# Shaping an antibody interface on a MerR family regulator

A lone arginine projects from a helix on our target, a long, positively charged side chain in a site made mostly of uncharged residues. The target is a MerR family transcriptional regulator from Pseudomonadota, possibly just one domain of it, and our binder is an antibody Fv.

The target sequence: MKIGELAHLSGLTPSRIRFYERIGLLKTVDRRPNGYRTYPQQAVMILGLITTAQRAGFTLDEIRTLLPPDLEHWTMLY

The starting design: VH: QVQLQQSGPELVRPGVSVKISCKGSGYNSKKDSIHWVKQSHAESLEWIGVIVPSNGNTNYNQKFKDKATMTVDISSSTAYLELARLTSEDSAIYYCARASITLLGFGYWGQGTLVTVSS VL: DIVMTQTPKFLLVSAGDKVTITCKASQSPGLPVTWYQQKPGQSPKLLIYYVSYRYTGVPDRFTGSGYGTDFTFTISTVQAEDLAVYFCQQEYSNPPTFGGGTKVEIK

Predicted structure:
């Protein structure tokens, strides 16, 4: 999916999603040759986990370490 | 699969404090948060706050910030809720609940601790 | 705080009936919406998380759905062991807040 659809489904702004990607919280971004970002559907769940963890008091460094961005890992859990 | 064991019922007079324990396993795990929930009656659940054992960070519901203090002892895998200056309005069942960074929602709950404040 | 208004407060149904419970949020809570079951004398038990995902071991008769501010929990064919109080919860913003609960009784 494109970033606009991901923003709609997750309830986040595109700039917030790009921020999470930039700091390594969301690493499974595929880029097409023209530079556009596409996101797997599991990204919606990962964004929910990231934002919930921040509100609980986990630091961004802890979230990056503990919440692996590899969506193949999340498929085993969900 | 993870068992949370809370301390037993408390019957106390107004004005004193009570400290409730919630013993689990693996509180040195970096993945978990411990939540506290008040149940005043069958249809009234209120979130008190959360403590992240790995870093000690807390977030309190503003309603409870002057009432409740959350701590954790990692070596004994025990979380604590202290309630200060008790009144009859503090009479309730208090639950601890464990959430994981990898799961939304409170997946594991203690059995609850009944606190009764009598005159 | 996001207020979760849960309806109905009470249902008396027969085994085999469909049960529908709704929660309306005072503002959109996004996707971290959870449903709990509390049987008499027990602590709450997680049934549905992230609006519609069943927790491990939860039977298929329990479903959740919703969008925007309106969320629905359904028991497709209620059974005697489903006698409980059911709660919705949002975790989108602090403090997390619960609905007022729905007591389901079986004739």
């Amino acid at each position: 999916m494109k970033i606009g659809e991901l923003a709609h489904l997750s309830g986040l702004t595109p700039s917030r999603i790009r921020f999470y990607e930039r700091i390594g919280l969301l690493k499974t971004v595929d880029r097409r040759p023209n530079g556009y970002r596409t996101y797997p559907q599991q990204a919606v769940m990962i964004l929910g986990l990231i934002t919930t963890a921040q509100r609980a008091g986990f630091t961004l460094d802890e979230i990056r370490t503990l919440l692996p961005p590899d969506l193949e890992h999340w498929t085993m859990l969900y | 699969q993870v068992q949370l064991q809370q301390s037993g019922p408390e019957l106390v007079r107004p004005g004193v404090s009570v400290k409730i324990s919630c013993k689990g396993s693996g509180y040195n795990s970096k993945k978990d948060s411990i939540h506290w929930v008040k149940q005043s009656h069958a249809e009234s659940l209120e979130w008190i706050g959360v403590i992240v054992p790995s870093n000690g960070n807390t977030n309190y519901n503003q309603k409870f910030k002057d009432k409740a203090t959350m701590t954790v002892d990692i070596s004994s895998s025990t979380a604590y809720l202290e309630l200060a200056r008790l009144t009859s309005e503090d009479s309730a069942i208090y639950y601890c609940a464990r959430a994981s960074i990898t799961l939304l929602g409170f997946g594991y709950w203690g059995q609850g601790t009944l606190v009764t404040v009598s005159s | 705080d996001i207020v979760m208004t849960q309806t109905p407060k009470f249902l008396l149904v027969s085994a085999g009936d469909k049960v529908t419970i709704t929660c309306k949020a005072s503002q959109s809570p996004g996707l971290p919406v959870t449903w709990y079951q509390q049987k008499p004398g027990q602590s709450p038990k997680l049934l549905i998380y992230y609006v519609s995902y069943r927790y491990t071991g939860v039977p298929d008769r329990f479903t959740g759905s919703g969008y925007g501010t309106d969320f629905t929990f359904t028991i497709s064919t209620v059974q005697a062991e489903d006698l409980a109080v059911y709660f919705c919860q949002q975790e989108y913003s602090n403090p997390p807040t619960f609905g007022g609960g729905t007591k389901v009784e079986i004739k």

Every structure and binding verdict here comes from prediction, and none from experiment.

Numbering is sequential along each chain. Antibody residues carry VH or VL, and all others, including that arginine, Arg55, are the target's. At the outset, VH Ile101 lies against Ala53, Phe58, Ile63, Leu66 and Leu67, while CDR-H2 hydrogen-bonds to Gly57 and Glu62. We compare each design with the reference, meaning the best so far.

## 1. VH p.Leu104Asp / VL p.Tyr50Trp

VH Leu104, in CDR-H3, rests on Leu49 and Thr52. VL Tyr50, in CDR-L2, contacts Val44 and Met45 and hydrogen-bonds to their backbone.

The predicted effect is strongly negative, and no reliable binding pose emerges. Burying a carboxylate against leucine is probably costly, though the larger tryptophan may share the blame. We keep the starting design.

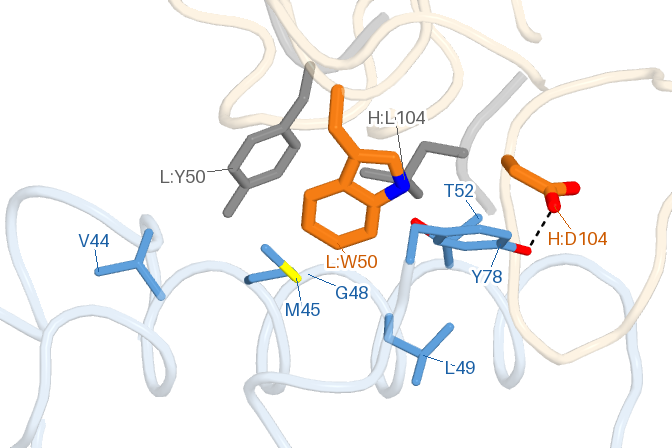
VL p.Tyr50Trp / VH p.Leu104Asp near Val44, Met45, Leu49 and Thr52, with old side chains gray, new ones orange and target residues blue. These views use one predicted model apiece and draw its polar contacts as dashes; the text goes by what most predictions agree on, which may be fewer bonds.

## 2. VH p.Leu104Phe / VL p.Pro32Lys

Again we replace the leucine on Leu49 and Thr52, this time along with a CDR-L1 proline that only grazes Thr52.

Predicted affinity is higher, and this becomes the reference. VH Phe104 spreads across Met45, Gly48 and Leu49, while VL Lys32 hydrogen-bonds to Thr51, Thr52 and the Gly48 backbone. A flat ring suits a helix face opened up by glycine, and an amine suits threonine hydroxyls. Together they seem to outweigh the lysine's closeness to positive Arg55 and lost bonds to Val44 and Tyr78.

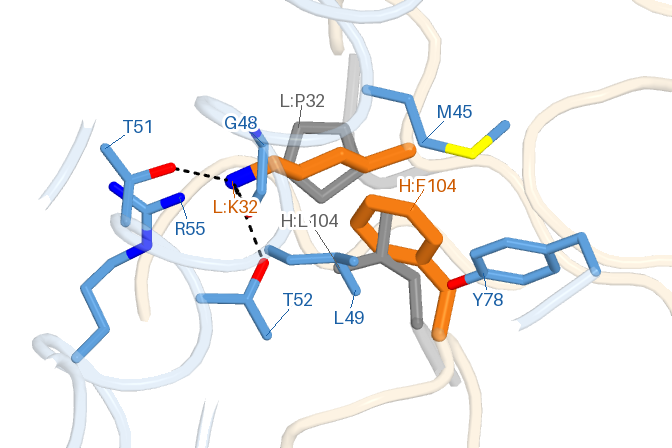
VH p.Leu104Phe / VL p.Pro32Lys with Met45, Gly48, Leu49, Thr51, Thr52 and Arg55.

## 3. VH p.Val50Tyr / VL p.Glu91Leu

VH Val50, in CDR-H2, sits against Ala56. VL Glu91, in CDR-L3, brushes Thr52 and Arg55.

The pair is computed to be highly unfavorable, leaving no trustworthy pose, so the reference stands. Tyrosine may be too big for the valine's space, and leucine removes a negative charge near Arg55.

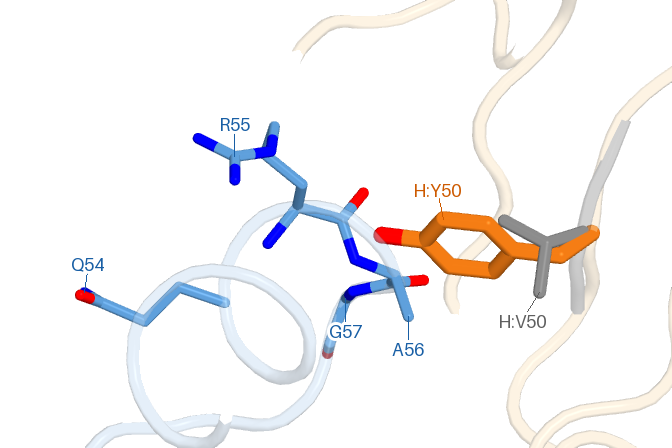
VH p.Val50Tyr, laid onto the reference pose, beside Arg55, Ala56 and Gly57.

## 4. VH p.Val50Lys / VL p.Asn94Gln

The valine on Ala56 now changes alongside VL Asn94, which lies against Arg55 and hydrogen-bonds to its backbone.

This is expected to hurt badly, and we discard it. With no dependable pose, we can only infer that a long, charged lysine fits poorly against alanine, or that glutamine overshoots the backbone bond.

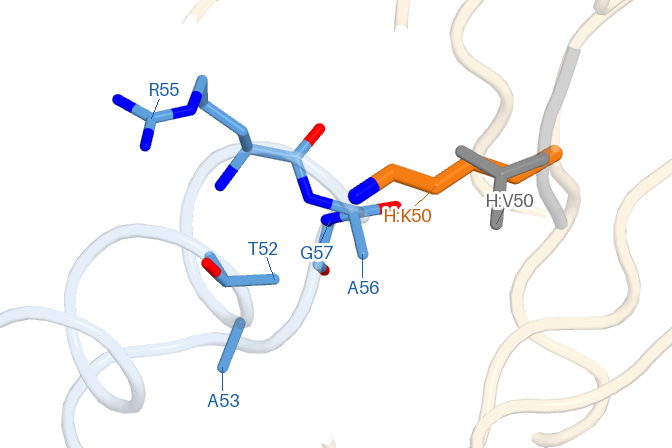
VH p.Val50Lys, laid onto the reference pose, near Thr52, Arg55 and Ala56.

## 5. VH p.Asn59Met / VL p.Tyr49Trp

VH Asn59 hydrogen-bonds to the backbone of Arg55 and Ala56. VL Tyr49, a framework residue, leans on Tyr78.

The modelled interface deteriorates sharply, and neither mutation is kept. Methionine cannot make those bonds and hardly reaches the target. Tryptophan still meets Tyr78, but VH Leu103 loses Tyr78 and VH Phe104 loses Met45, suggesting that the bigger ring crowds CDR-H3.

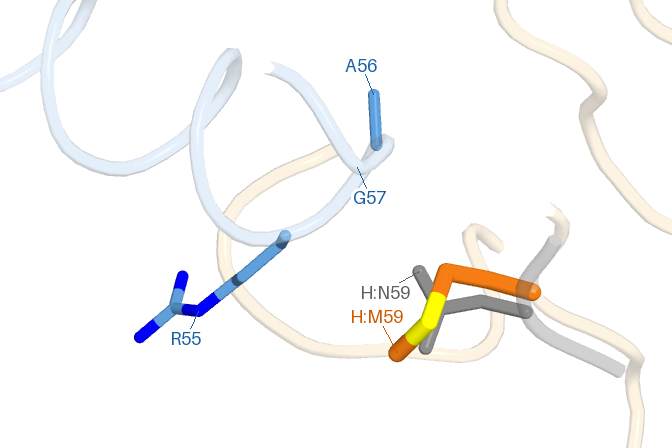
VH p.Asn59Met next to Arg55, Ala56 and Gly57.

## 6. VH p.Val52Met / VL p.Asn94Gln

VH Val52 nestles against Gly57 and Phe58, and VL Asn94 is the backbone partner of Arg55 that we have already met.

Predicted affinity is far lower, with no credible pose, and the reference holds. Methionine may be too long for this close approach to the target's loop. But the glutamine also appears in design 4, so it could account for both results.

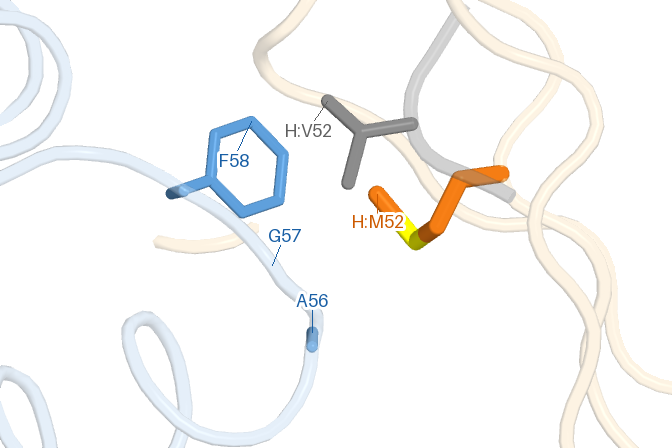
VH p.Val52Met with Ala56, Gly57 and Phe58.

## 7. VH p.Lys31Tyr / VL p.Tyr50Met

VH Lys31, in CDR-H1, touches Leu66, while VL Tyr50 now rests only on Met45.

The predicted effect is negative, so we move on without them. Both replacements keep their partners, and VL gains contacts at Leu9 and Gly11, although VH Leu103 leaves Tyr78. The contacts offer no clear explanation.

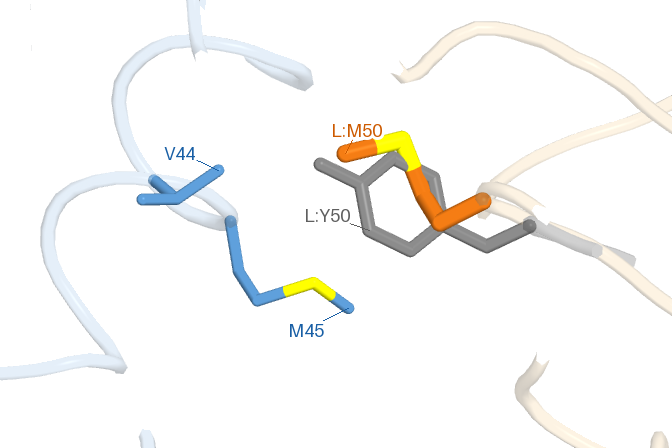
VL p.Tyr50Met beside Val44 and Met45.

## 8. VL p.Tyr49Trp / VL p.Glu91Gln

We return to the framework tyrosine on Tyr78 and the glutamate at the edge of Thr52 and Arg55.

These mutations are computed to be very unfavorable and are dropped. VL Trp49 reaches both Met45 and Tyr78, yet CDR-H3 loses the same contacts as in design 5, which strengthens the case for crowding. Neutral VL Gln91 also loses touch with Arg55.

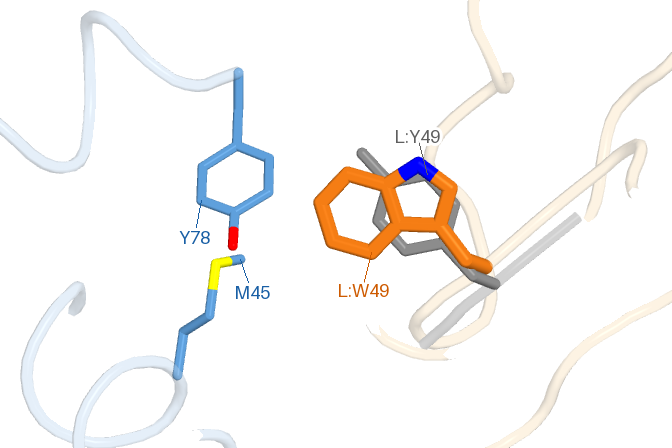
VL p.Tyr49Trp with Met45 and Tyr78.

## 9. VL p.Tyr50Phe / VL p.Pro96Asp

VL Tyr50 contacts Met45, whereas VL Pro96, in CDR-L3, has no consistent partner on the target.

The modelled interface improves, giving us a new reference. VL Phe50 covers both Val44 and Met45, and VL Asp96 forms a salt bridge with Arg55, which no longer sits close to VL Lys32. The backbone of VL Glu91 also bonds to Arg55, while VL Asn94 loses its bond there. Charge pairing and a better nonpolar fit are both plausible contributors.

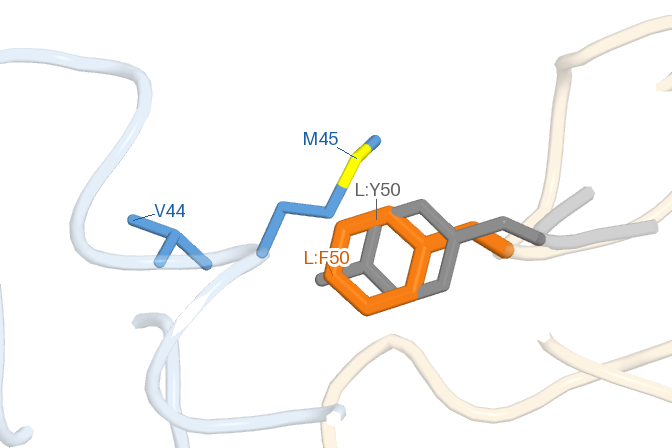
VL p.Tyr50Phe against Val44 and Met45.

## 10. VH p.Leu103Val / VL p.Tyr53Gly

VH Leu103 only skims Leu49 at this stage, and VL Tyr53 lies on Met45.

Predicted affinity is essentially unchanged, so the reference stays. Valine picks up Tyr78, glycine gives up Met45, and VL Lys32 is again near Arg55. Gains and losses may cancel, or these positions may matter little here.

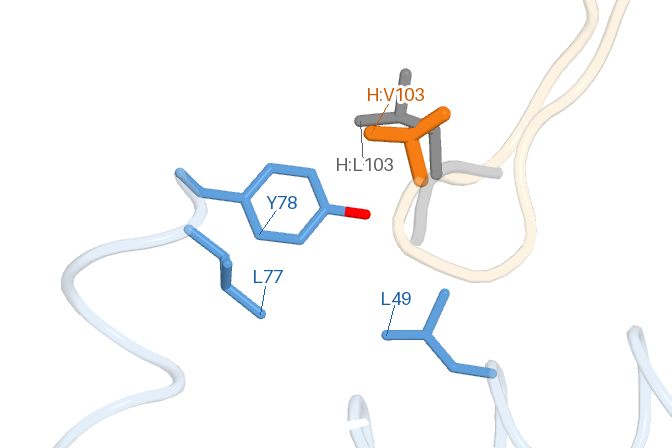
VH p.Leu103Val near Leu49, Leu77 and Tyr78.

## 11. VL p.Gly30Ala / VL p.Tyr49Ala

VL Gly30, in CDR-L1, has marginal contact with Leu9, and VL Tyr49 still leans on Tyr78.

The pair is expected to help, and we adopt it as the reference. VL Ala30 meets Ser10, and VL Ala49 retains Tyr78. Around them, VH Leu103 gains Leu77, VL Tyr53 gains Trp74 and VL Tyr55 gains Tyr78. Removing a ring may let the target's C-terminal end settle in, consistent with the apparent crowding by tryptophan, though VL Ala30 could contribute too.

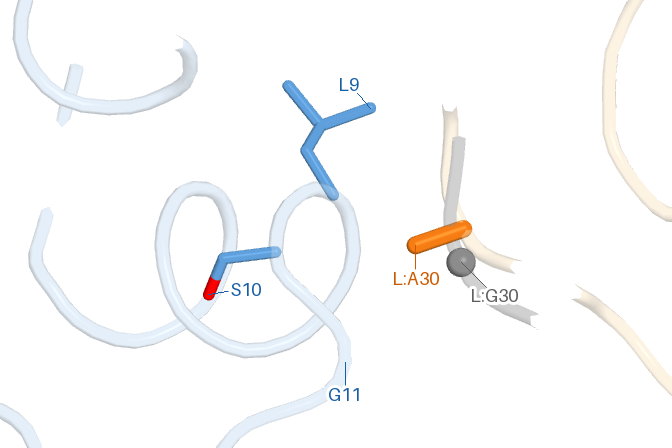
VL p.Gly30Ala beside Leu9, Ser10 and Gly11.

## 12. VL p.Phe50Asp / VL p.Tyr53Phe

VL Phe50 covers Val44 and Met45, while VL Tyr53 spans Met45, Trp74 and Tyr78.

The outcome is computed to be unfavorable, and we retain the reference. Aspartate abandons the nonpolar patch and scarcely reaches Tyr78, which is now the only partner of VL Phe53. Trading a ring for a charge probably costs more than removing a hydroxyl.

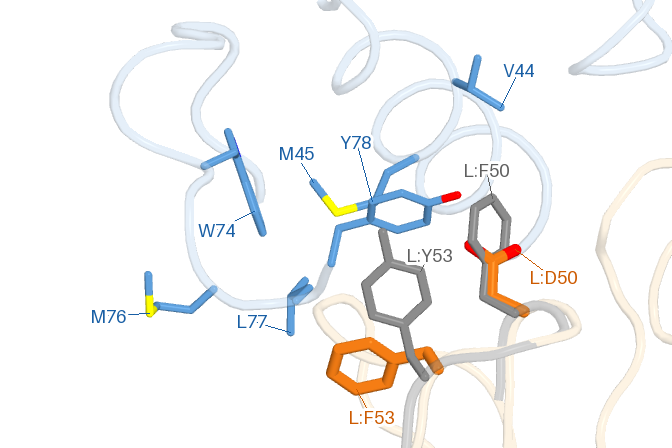
VL p.Tyr53Phe / VL p.Phe50Asp with Val44, Met45, Trp74 and Tyr78.

## 13. VL p.Asn94Trp / VL p.Asp96Tyr

VL Asn94 now just brushes Arg55, and VL Asp96 holds the salt bridge to it.

Predicted affinity falls steeply, so both are set aside. Tryptophan lies against Arg55, but tyrosine only grazes Thr52. The bridge is gone, and VL Lys32 is back near the arginine. Aromatic contact appears to be a poor substitute for a countercharge.

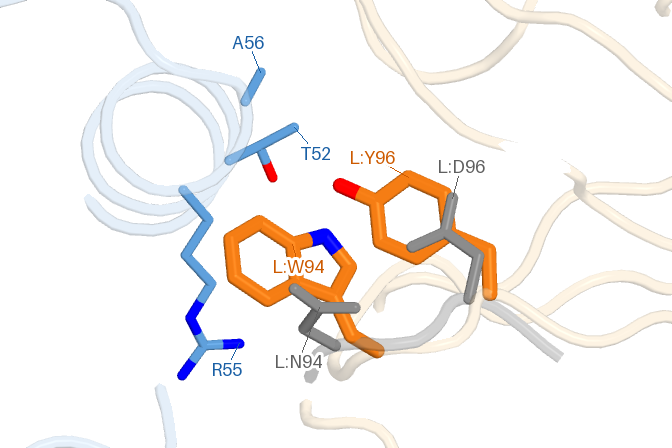
VL p.Asn94Trp / VL p.Asp96Tyr around Thr52, Arg55 and Ala56.

## 14. VH p.Asn55Ile / VH p.Phe104Trp

VH Asn55 hydrogen-bonds to Glu62 and the Gly57 backbone. VH Phe104 contacts Met45, Gly48, Leu49 and Trp74, with a backbone bond to Tyr78.

The modelled interface deteriorates, leaving the reference in place. Isoleucine touches Glu62 but forfeits both hydrogen bonds. Tryptophan trades Gly48 and Trp74 for more contact with Tyr78, which VL Ala49 and VL Tyr55 lose. Missing bonds, excess bulk or both could be responsible.

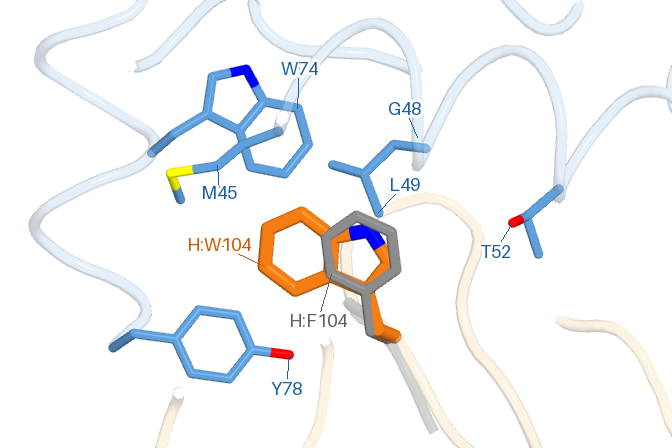
VH p.Phe104Trp among Met45, Gly48, Leu49, Trp74 and Tyr78.

## 15. VH p.Thr102Ile / VL p.Tyr92Phe

VH Thr102 bonds through its backbone to Trp74. VL Tyr92 touches Gly11 and hydrogen-bonds to that residue's backbone, while its own backbone bonds to Arg55.

The predicted effect is neutral, and the reference is unchanged. Isoleucine swaps the bond for nonpolar contact with Trp74, and phenylalanine loses only the Gly11 bond. Neither hydroxyl seems essential.

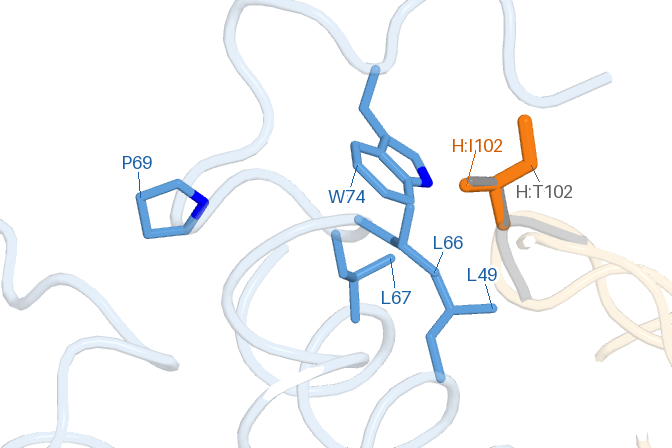
VH p.Thr102Ile near Leu66, Leu67 and Trp74.

## What this target wants

The best overall is design 11, with a confidently modelled interface and predicted affinity far above the start. It carries VH p.Leu104Phe / VL p.Gly30Ala / VL p.Pro32Lys / VL p.Tyr49Ala / VL p.Tyr50Phe / VL p.Pro96Asp.

Its sequence: VH: QVQLQQSGPELVRPGVSVKISCKGSGYNSKKDSIHWVKQSHAESLEWIGVIVPSNGNTNYNQKFKDKATMTVDISSSTAYLELARLTSEDSAIYYCARASITLFGFGYWGQGTLVTVSS VL: DIVMTQTPKFLLVSAGDKVTITCKASQSPALKVTWYQQKPGQSPKLLIAFVSYRYTGVPDRFTGSGYGTDFTFTISTVQAEDLAVYFCQQEYSNPDTFGGGTKVEIK

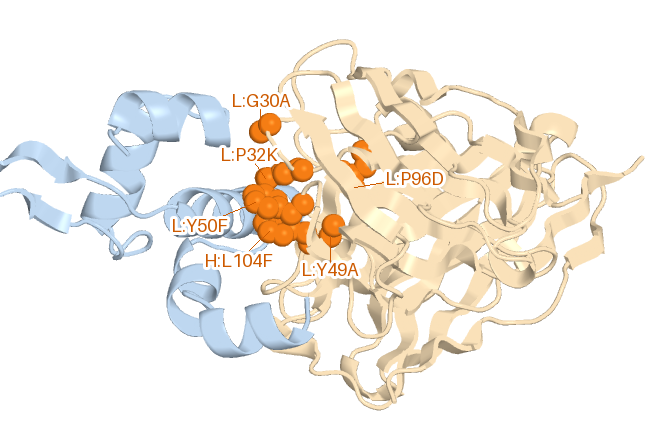
The final complex, with the target pale blue, the binder pale orange and side chains that differ from the start as orange spheres.

Because mutations come in pairs, each position's role is an inference. The predictions favor phenylalanine at VH 104 and VL 50 over the nonpolar stretch from Val44 to Leu49, with VH Ile101, never varied, covering the patch around Phe58. They favor aspartate at VL 96 facing Arg55, with VL Glu91 nearby, and lysine at VL 32 reaching Thr51 and Thr52.

Small side chains do well at VL 30, by Ser10, and VL 49, by Tyr78. CDR-H2 fares best with compact valines at VH 50 and 52, and asparagines at VH 55 and 59 bonding to the target's backbone.

The predictions argue against charges on the nonpolar stretch, tryptophan at VL 49, VL 50 or VH 104, longer side chains against Ala56 and Gly57, and removing the negative charges around Arg55.